# Designing a minibinder against a Dyadobacter RelE/ParE family toxin

The target was a type II toxin-antitoxin system RelE/ParE family toxin from Dyadobacter, or possibly one domain of it.

Target sequence: MALYNILLLKTAEIELNESYEWYEKQKVGLGNNFIGAISSCLSSIAGNPYKYSKRYGYELRFAPVLVFPFIIAYRAIKDDRVIHIVSIFHTSRNPKKFFS

Starting binder: EEEELRREYEEYLGDGAEEEEPSPEVIDVAVKNGVALAGSLEGLLRMLEEDLEKSKANFREARRDPEAPLPPEALALRIRHLERTIEEVKKRL

In silico complex, binder last:
């Protein structure tokens, strides 16, 4: 099986860790369920990186995470067989500007 | 308004041949994770329905606010997946 290698970019790594900690604060062990859901989505992407179409010149593709309210934004780098995970976004947050 | 909203996010997704439905086995694992999160199948359904409504609200905002965290295309995809997951959870009740 020719799988692509997954590389979490810095922003995605931070988002993953923050989300894991948040779920662990809600209930011990939920962080592991969250990580399991993320891992399942990443495996699906690695097996078929072009499954989700590019959107609008960003060169980005989006894969929804089942059950947990997250979307994985990624790029597939064909020449290197590498997938850059750009962001792991929470999709049901209030749209207020919490990064500004 | 809900039928208009559905038409709007379906336009963002196009005719939909770009997506594959997850297998029943993938759905079963996802439901198991969801029950662990929500405490019960009924609790999972409530959680998913709340997530759907929030995602629709965020979709409306993303169309109006260029500073929104996700583009409306990503939210449209999430809404479709939530609707499908909710249908599958209802079958298991």

All structures and outcomes here were predicted by computer, and none was measured.

## 1. R78->Y

The binder's R78, in helix 4, hydrogen-bonded to the target's backbone at V65, V67 and F68 and lay against P69, I71 and T91. With tyrosine in its place, computed binding went up sharply, and this mutant became the working design.

Y78 packed against the target's P64, I71 and T91, while the binder's H81 gained a hydrogen bond to the V65 backbone and contact with L66. An aromatic ring probably suited this largely nonpolar patch better than a flexible, charged chain.

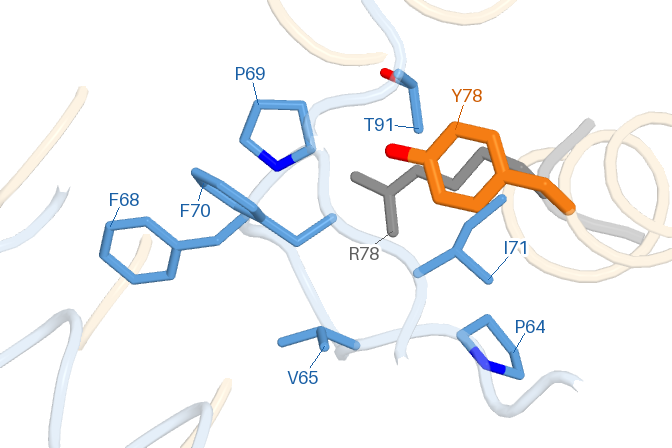
The R78->Y swap near the target's P64, V65, I71 and T91, with the old side chain gray, the new one orange and target residues blue. Only one of the repeated predictions is pictured each time, with dashes for its possible hydrogen bonds; the text counts only contacts that most of the models share.

## 2. A36->E and H81->F

The binder's A36, in helix 2, only grazed the target's K27, L30 and N33, whereas H81 touched P64 and L66 and bonded to the V65 backbone. The mutant scored below the working design.

The binder shifted and lost helix 2 contacts with the target's N33 and Y23, although its E20 gained a salt bridge to R55. F81 touched Y52, P64 and L66, but phenylalanine cannot supply histidine's hydrogen bond. That loss may have mattered, though neither swap was tested alone.

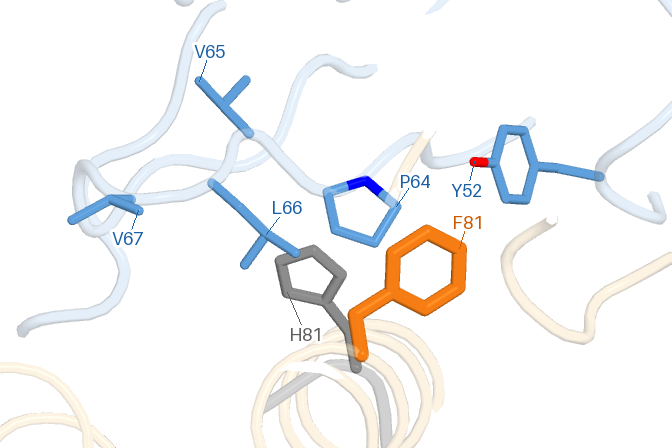
H81->F beside the target's Y52, P64, V65 and L66.

## 3. E18->L and L70->M

Both binder residues sat in loops, E18 brushing the target's K51 and L70 resting on F89. By the model, the mutant was far less likely to bind.

No reliable bound arrangement emerged. Flexible methionine may have fitted F89 less well than branched leucine, but the swap at 18 could also have been responsible.

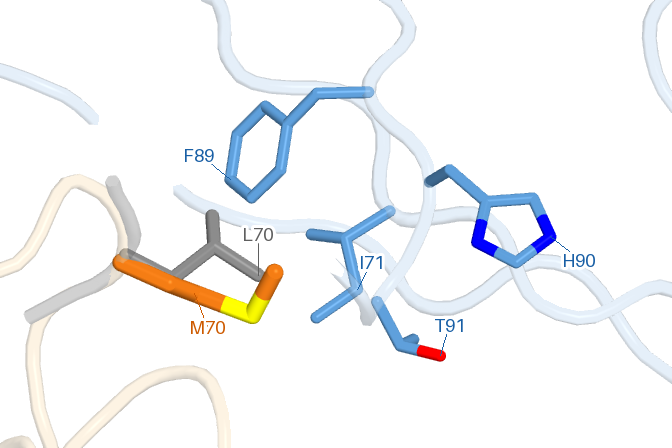
L70->M near the target's I71, F89 and T91.

## 4. N33->L

The binder's N33, in helix 2, touched and hydrogen-bonded to the target residue that happens to share its name, N33. The calculation disfavored leucine here.

L33 kept the contact but lost the bond. Leucine is close to asparagine in size, so the missing polar group was the likely cause.

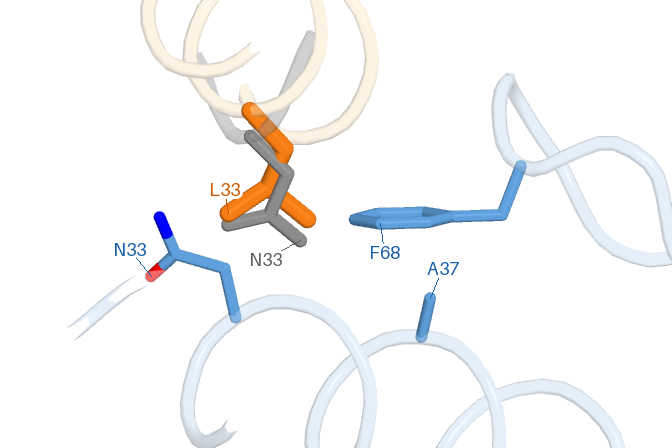
The binder's N33->L swap facing the target's N33, A37 and F68.

## 5. E61->A

The binder's E61, in helix 3, had no lasting contact with the target. Trimming it to alanine left computed binding essentially unchanged.

A61 made no lasting contact either, suggesting that the position contributed little. The working design kept glutamate.

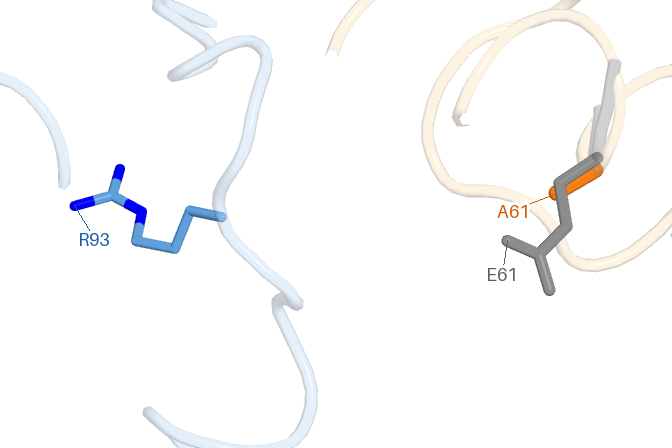
E61->A with the target's R93.

## 6. A74->F

The binder's small A74, in helix 4, sat against the target's F62. This mutant scored far below the working design.

The model could not place the binder with confidence. Alanine probably let the helix lie close to F62, leaving no room for a second ring.

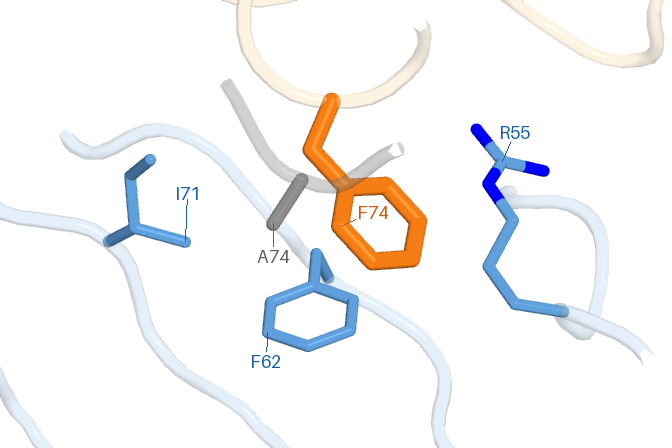
A74->F near the target's R55, F62 and I71.

## 7. E73->K

The binder's E73, also in helix 4, lay along the target's R55 and Y56. When it became lysine, computed binding went down steeply.

No dependable complex was predicted. The swap reversed a charge beside the target's positive R55, making repulsion a plausible explanation.

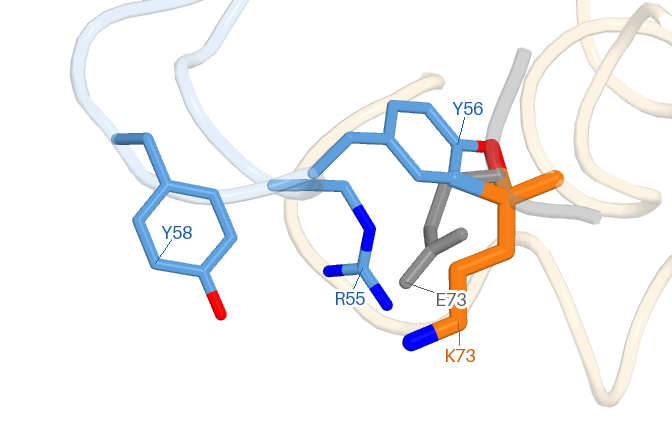
E73->K beside the target's R55, Y56 and Y58.

## 8. L77->Y

In helix 4, the binder's L77 nestled among the target's Y52, F62 and P64. The model judged the tyrosine mutant less likely to bind.

Y77 hydrogen-bonded to the side chain and backbone of the target's S53 but gave up leucine's packing. The new bonds apparently did not repay the loss of a snug nonpolar fit.

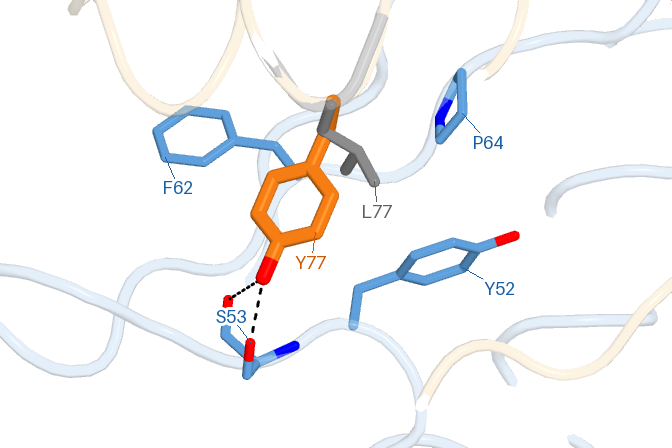
L77->Y among the target's Y52, S53, F62 and P64.

## 9. E73->R

The binder's E73, which lay against the target's R55 and Y56, was swapped for arginine. The mutant was disfavored by the calculation.

R73 still touched the target's R55, bringing like charges together. The binder's E20 and Y78 gained contacts, but helix 2 lost those with the target's N33 and Y23. Both positive residues tried at 73 thus pointed to repulsion, although the contacts did not explain why lysine fared worse.

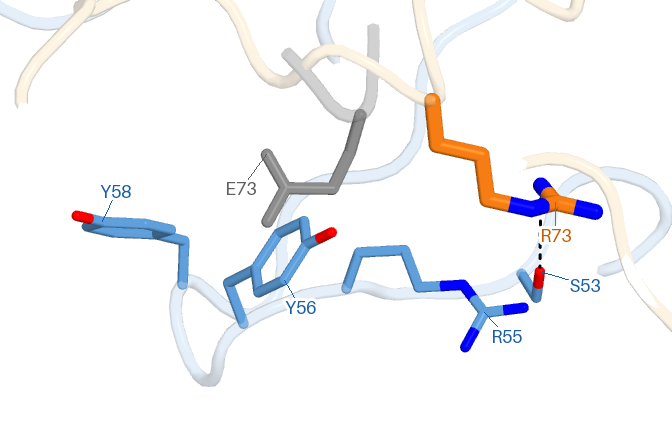
E73->R near the target's S53, R55 and Y56.

## 10. N33->R

The binder's N33 reached only the target's N33, through packing and a hydrogen bond. With arginine there, computed binding went up, and the swap joined Y78 in the working design.

R33 stretched across the target's N33, G36, A37 and F68. It hydrogen-bonded to S40 and the G36 backbone, while its own backbone bonded to N33. Arginine probably helped by combining a long stem for packing with a tip that donates hydrogen bonds.

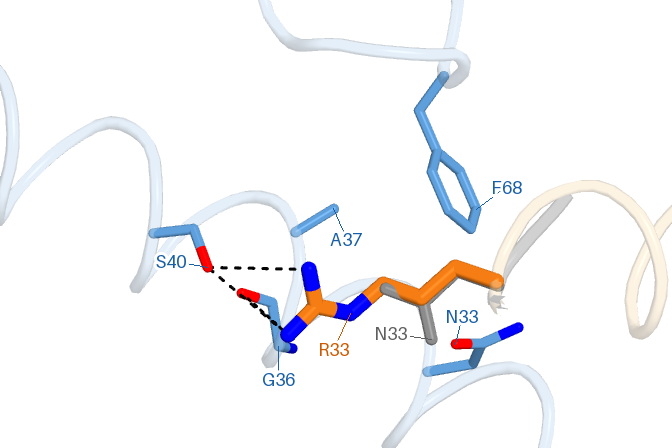
The binder's N33->R swap with the target's N33, G36, A37, S40 and F68.

## 11. V31->I

The binder's V31, in helix 2, made only glancing contact with the target's V67. The mutant scored about level with the working design and was not kept.

I31 also just skimmed V67, so the extra carbon seemed to add no useful packing.

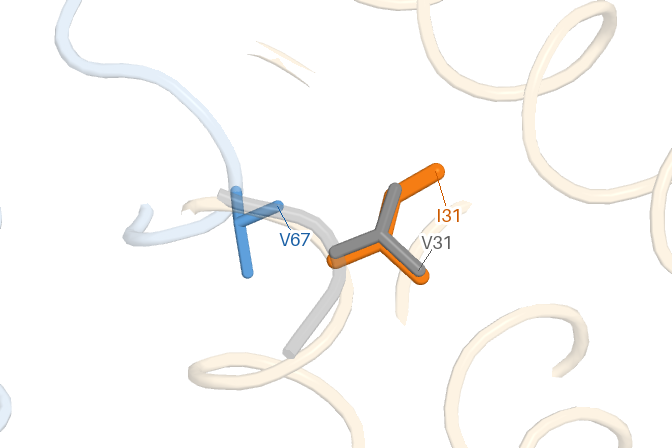
V31->I near the target's V67.

## 12. E21->D

The binder's loop residue E21 held no consistent contact with the target. Shortening it to aspartate made no real difference to computed binding.

The D21 backbone bonded to the target's K51, while the binder's R33 lost its bond to the G36 backbone. These changes may have offset each other, and E21 stayed.

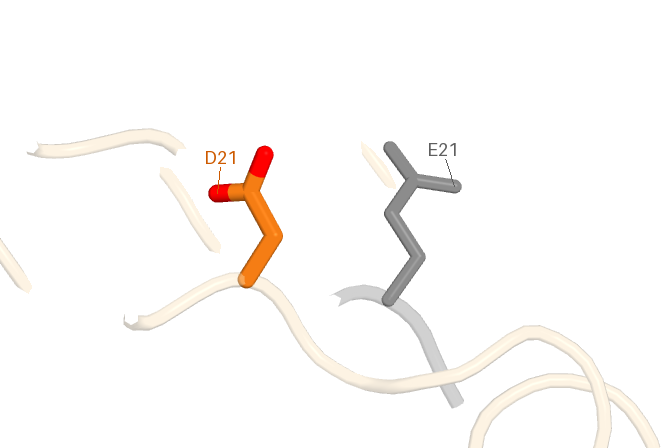
E21->D, with the old binder laid onto the new pose and no target residue close enough to draw.

## 13. R33->E

The binder's R33 spanned the target's N33, G36, A37 and F68, with hydrogen bonds to N33, G36 and S40. Glutamate was strongly disfavored by the calculation.

E33 touched only the target's N33, and contacts gained by the binder's L48 and E73 did not compensate. Glutamate is shorter than arginine and cannot donate a hydrogen bond to a backbone carbonyl, which probably explained the drop.

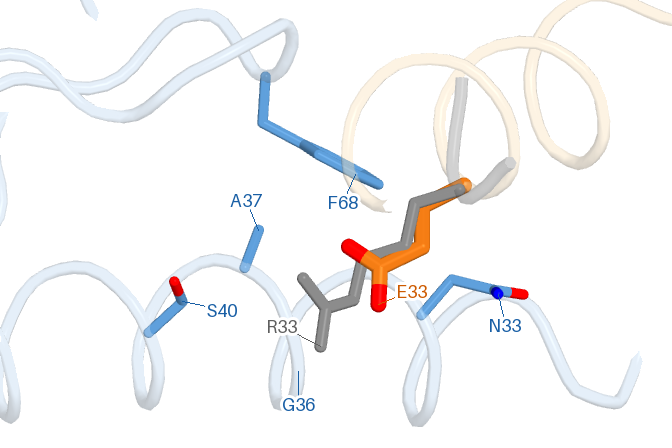
R33->E facing the target's N33, G36, S40 and F68.

## 14. A30->L and L77->H

The binder's A30, in helix 2, touched the target's L66, and L77 packed against Y52, F62 and P64. Together the swaps made binding far less likely, by the model.

The binder's placement became uncertain. Leucine may have crowded L66, or polar histidine may have spoiled the packing at 77, and this mutant could not separate the two effects.

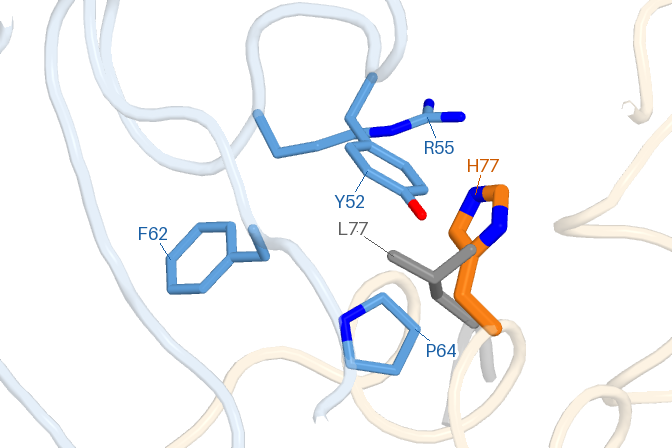
L77->H among the target's Y52, R55, F62 and P64.

## 15. E19->I and A30->I

The binder's loop residue E19 lightly touched the target's K51, while A30 rested against L66. Computed binding went down heavily.

The model found no trustworthy arrangement. Both mutants that enlarged A30 ended this way, hinting at a tight space, but each carried a second swap that could have been the cause.

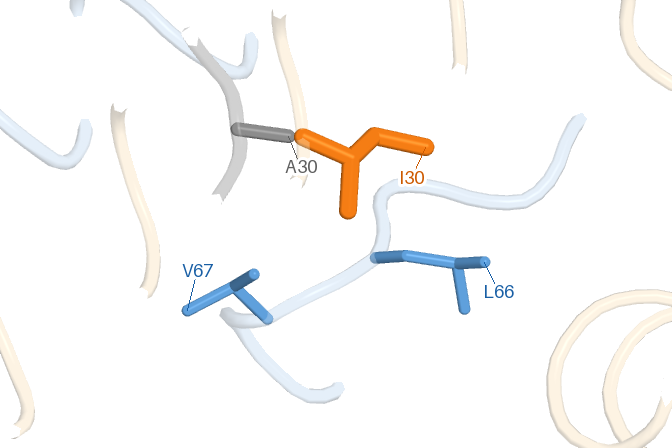
A30->I beside the target's L66 and V67.

## 16. L48->S

The binder's L48, in helix 3, had just a faint contact with the target's V67. The serine mutant scored far below the working design.

S48 had no persistent target contact, but so small a loss hardly explained the result. Leucine may have supported the binder's own core and held its helices in position.

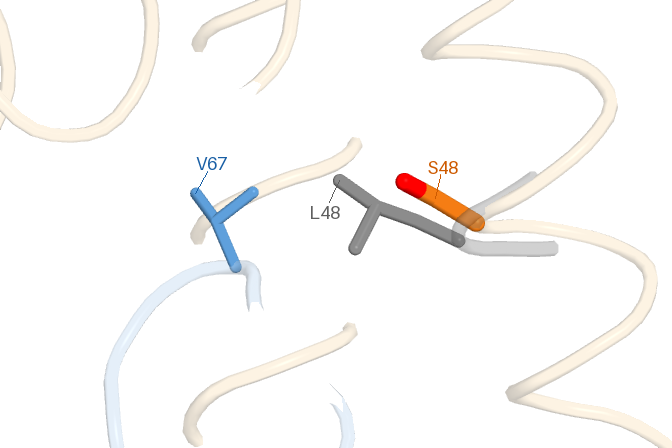
L48->S near the target's V67.

## 17. R33->F

The binder's R33, which packed along the target's N33, G36, A37 and F68 and bonded to N33, G36 and S40, became phenylalanine. The model rated this mutant much less likely to bind.

F33 touched N33, G36 and F68 but formed no hydrogen bonds. The binder's L37 also lost contact with the target's F68, and Y78 with P64. Taken with the leucine and glutamate results, this suggested that the site needed both reach and hydrogen-bond donors.

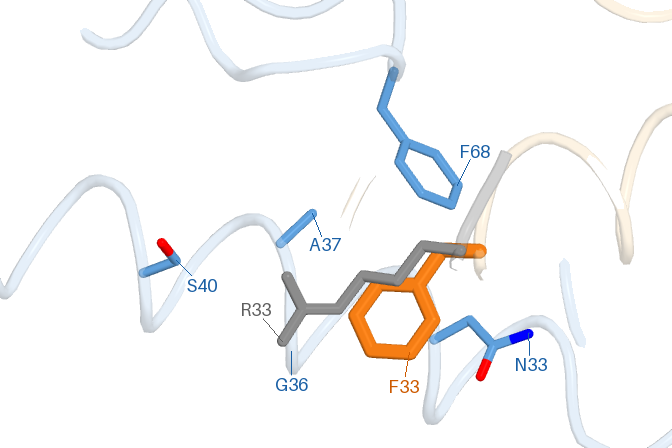
R33->F with the target's N33, G36, S40 and F68.

## 18. E1->D and L75->W

Neither the binder's N-terminal E1 nor L75, in helix 4, was in regular contact with the target. The calculation favored this mutant, and both swaps entered the working design.

W75 reached the target's I71, F89 and T91, while D1 made no lasting contact. The binder's L48, D51 and L70 also gained contacts with V67, T91 and I71, respectively. The broad tryptophan ring was the likelier contributor, although it was never tested alone.

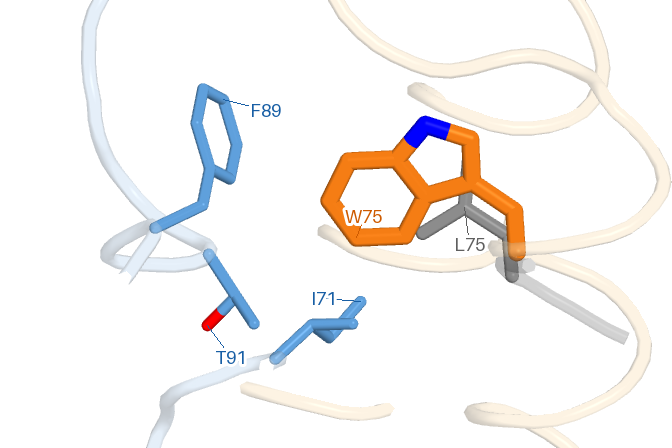
L75->W beside the target's I71, F89 and T91.

## The best design

The best design carried E1->D, N33->R, L75->W and R78->Y. Its computed binding was far above that of the starting binder, and its interface was predicted with confidence.

Final binder: DEEELRREYEEYLGDGAEEEEPSPEVIDVAVKRGVALAGSLEGLLRMLEEDLEKSKANFREARRDPEAPLPPEAWALYIRHLERTIEEVKKRL

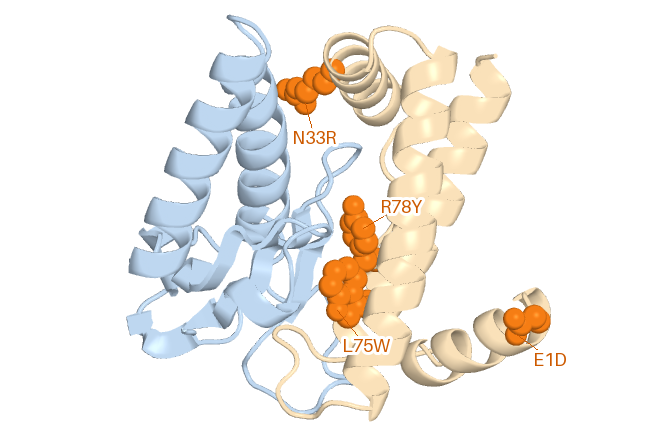
The whole final complex, with the target pale blue, the binder pale orange and side chains that differ from the start as orange spheres.

## What this target wants

The predictions favored a binder whose helix 4 covered the target's F62, P64, I71, F89 and T91. They preferred tyrosine at binder position 78, a small residue at 74, leucine at 77 and probably tryptophan at 75. The best design also kept L70 against F89 and H81 bonded to the V65 backbone, though these were changed only in paired swaps.

On helix 2, the calculation favored a long hydrogen-bond donor at 33, with arginine reaching the target's G36 and S40. It also preferred keeping leucine at binder position 48 and glutamate at 73.

The predictions argued against positive charge at 73, a bulky ring at 74, tyrosine at 77, serine at 48, and nonpolar or acidic residues at 33. Enlarging A30 looked risky, on weaker evidence, while the modest swaps at binder positions 21, 31 and 61 made little predicted difference.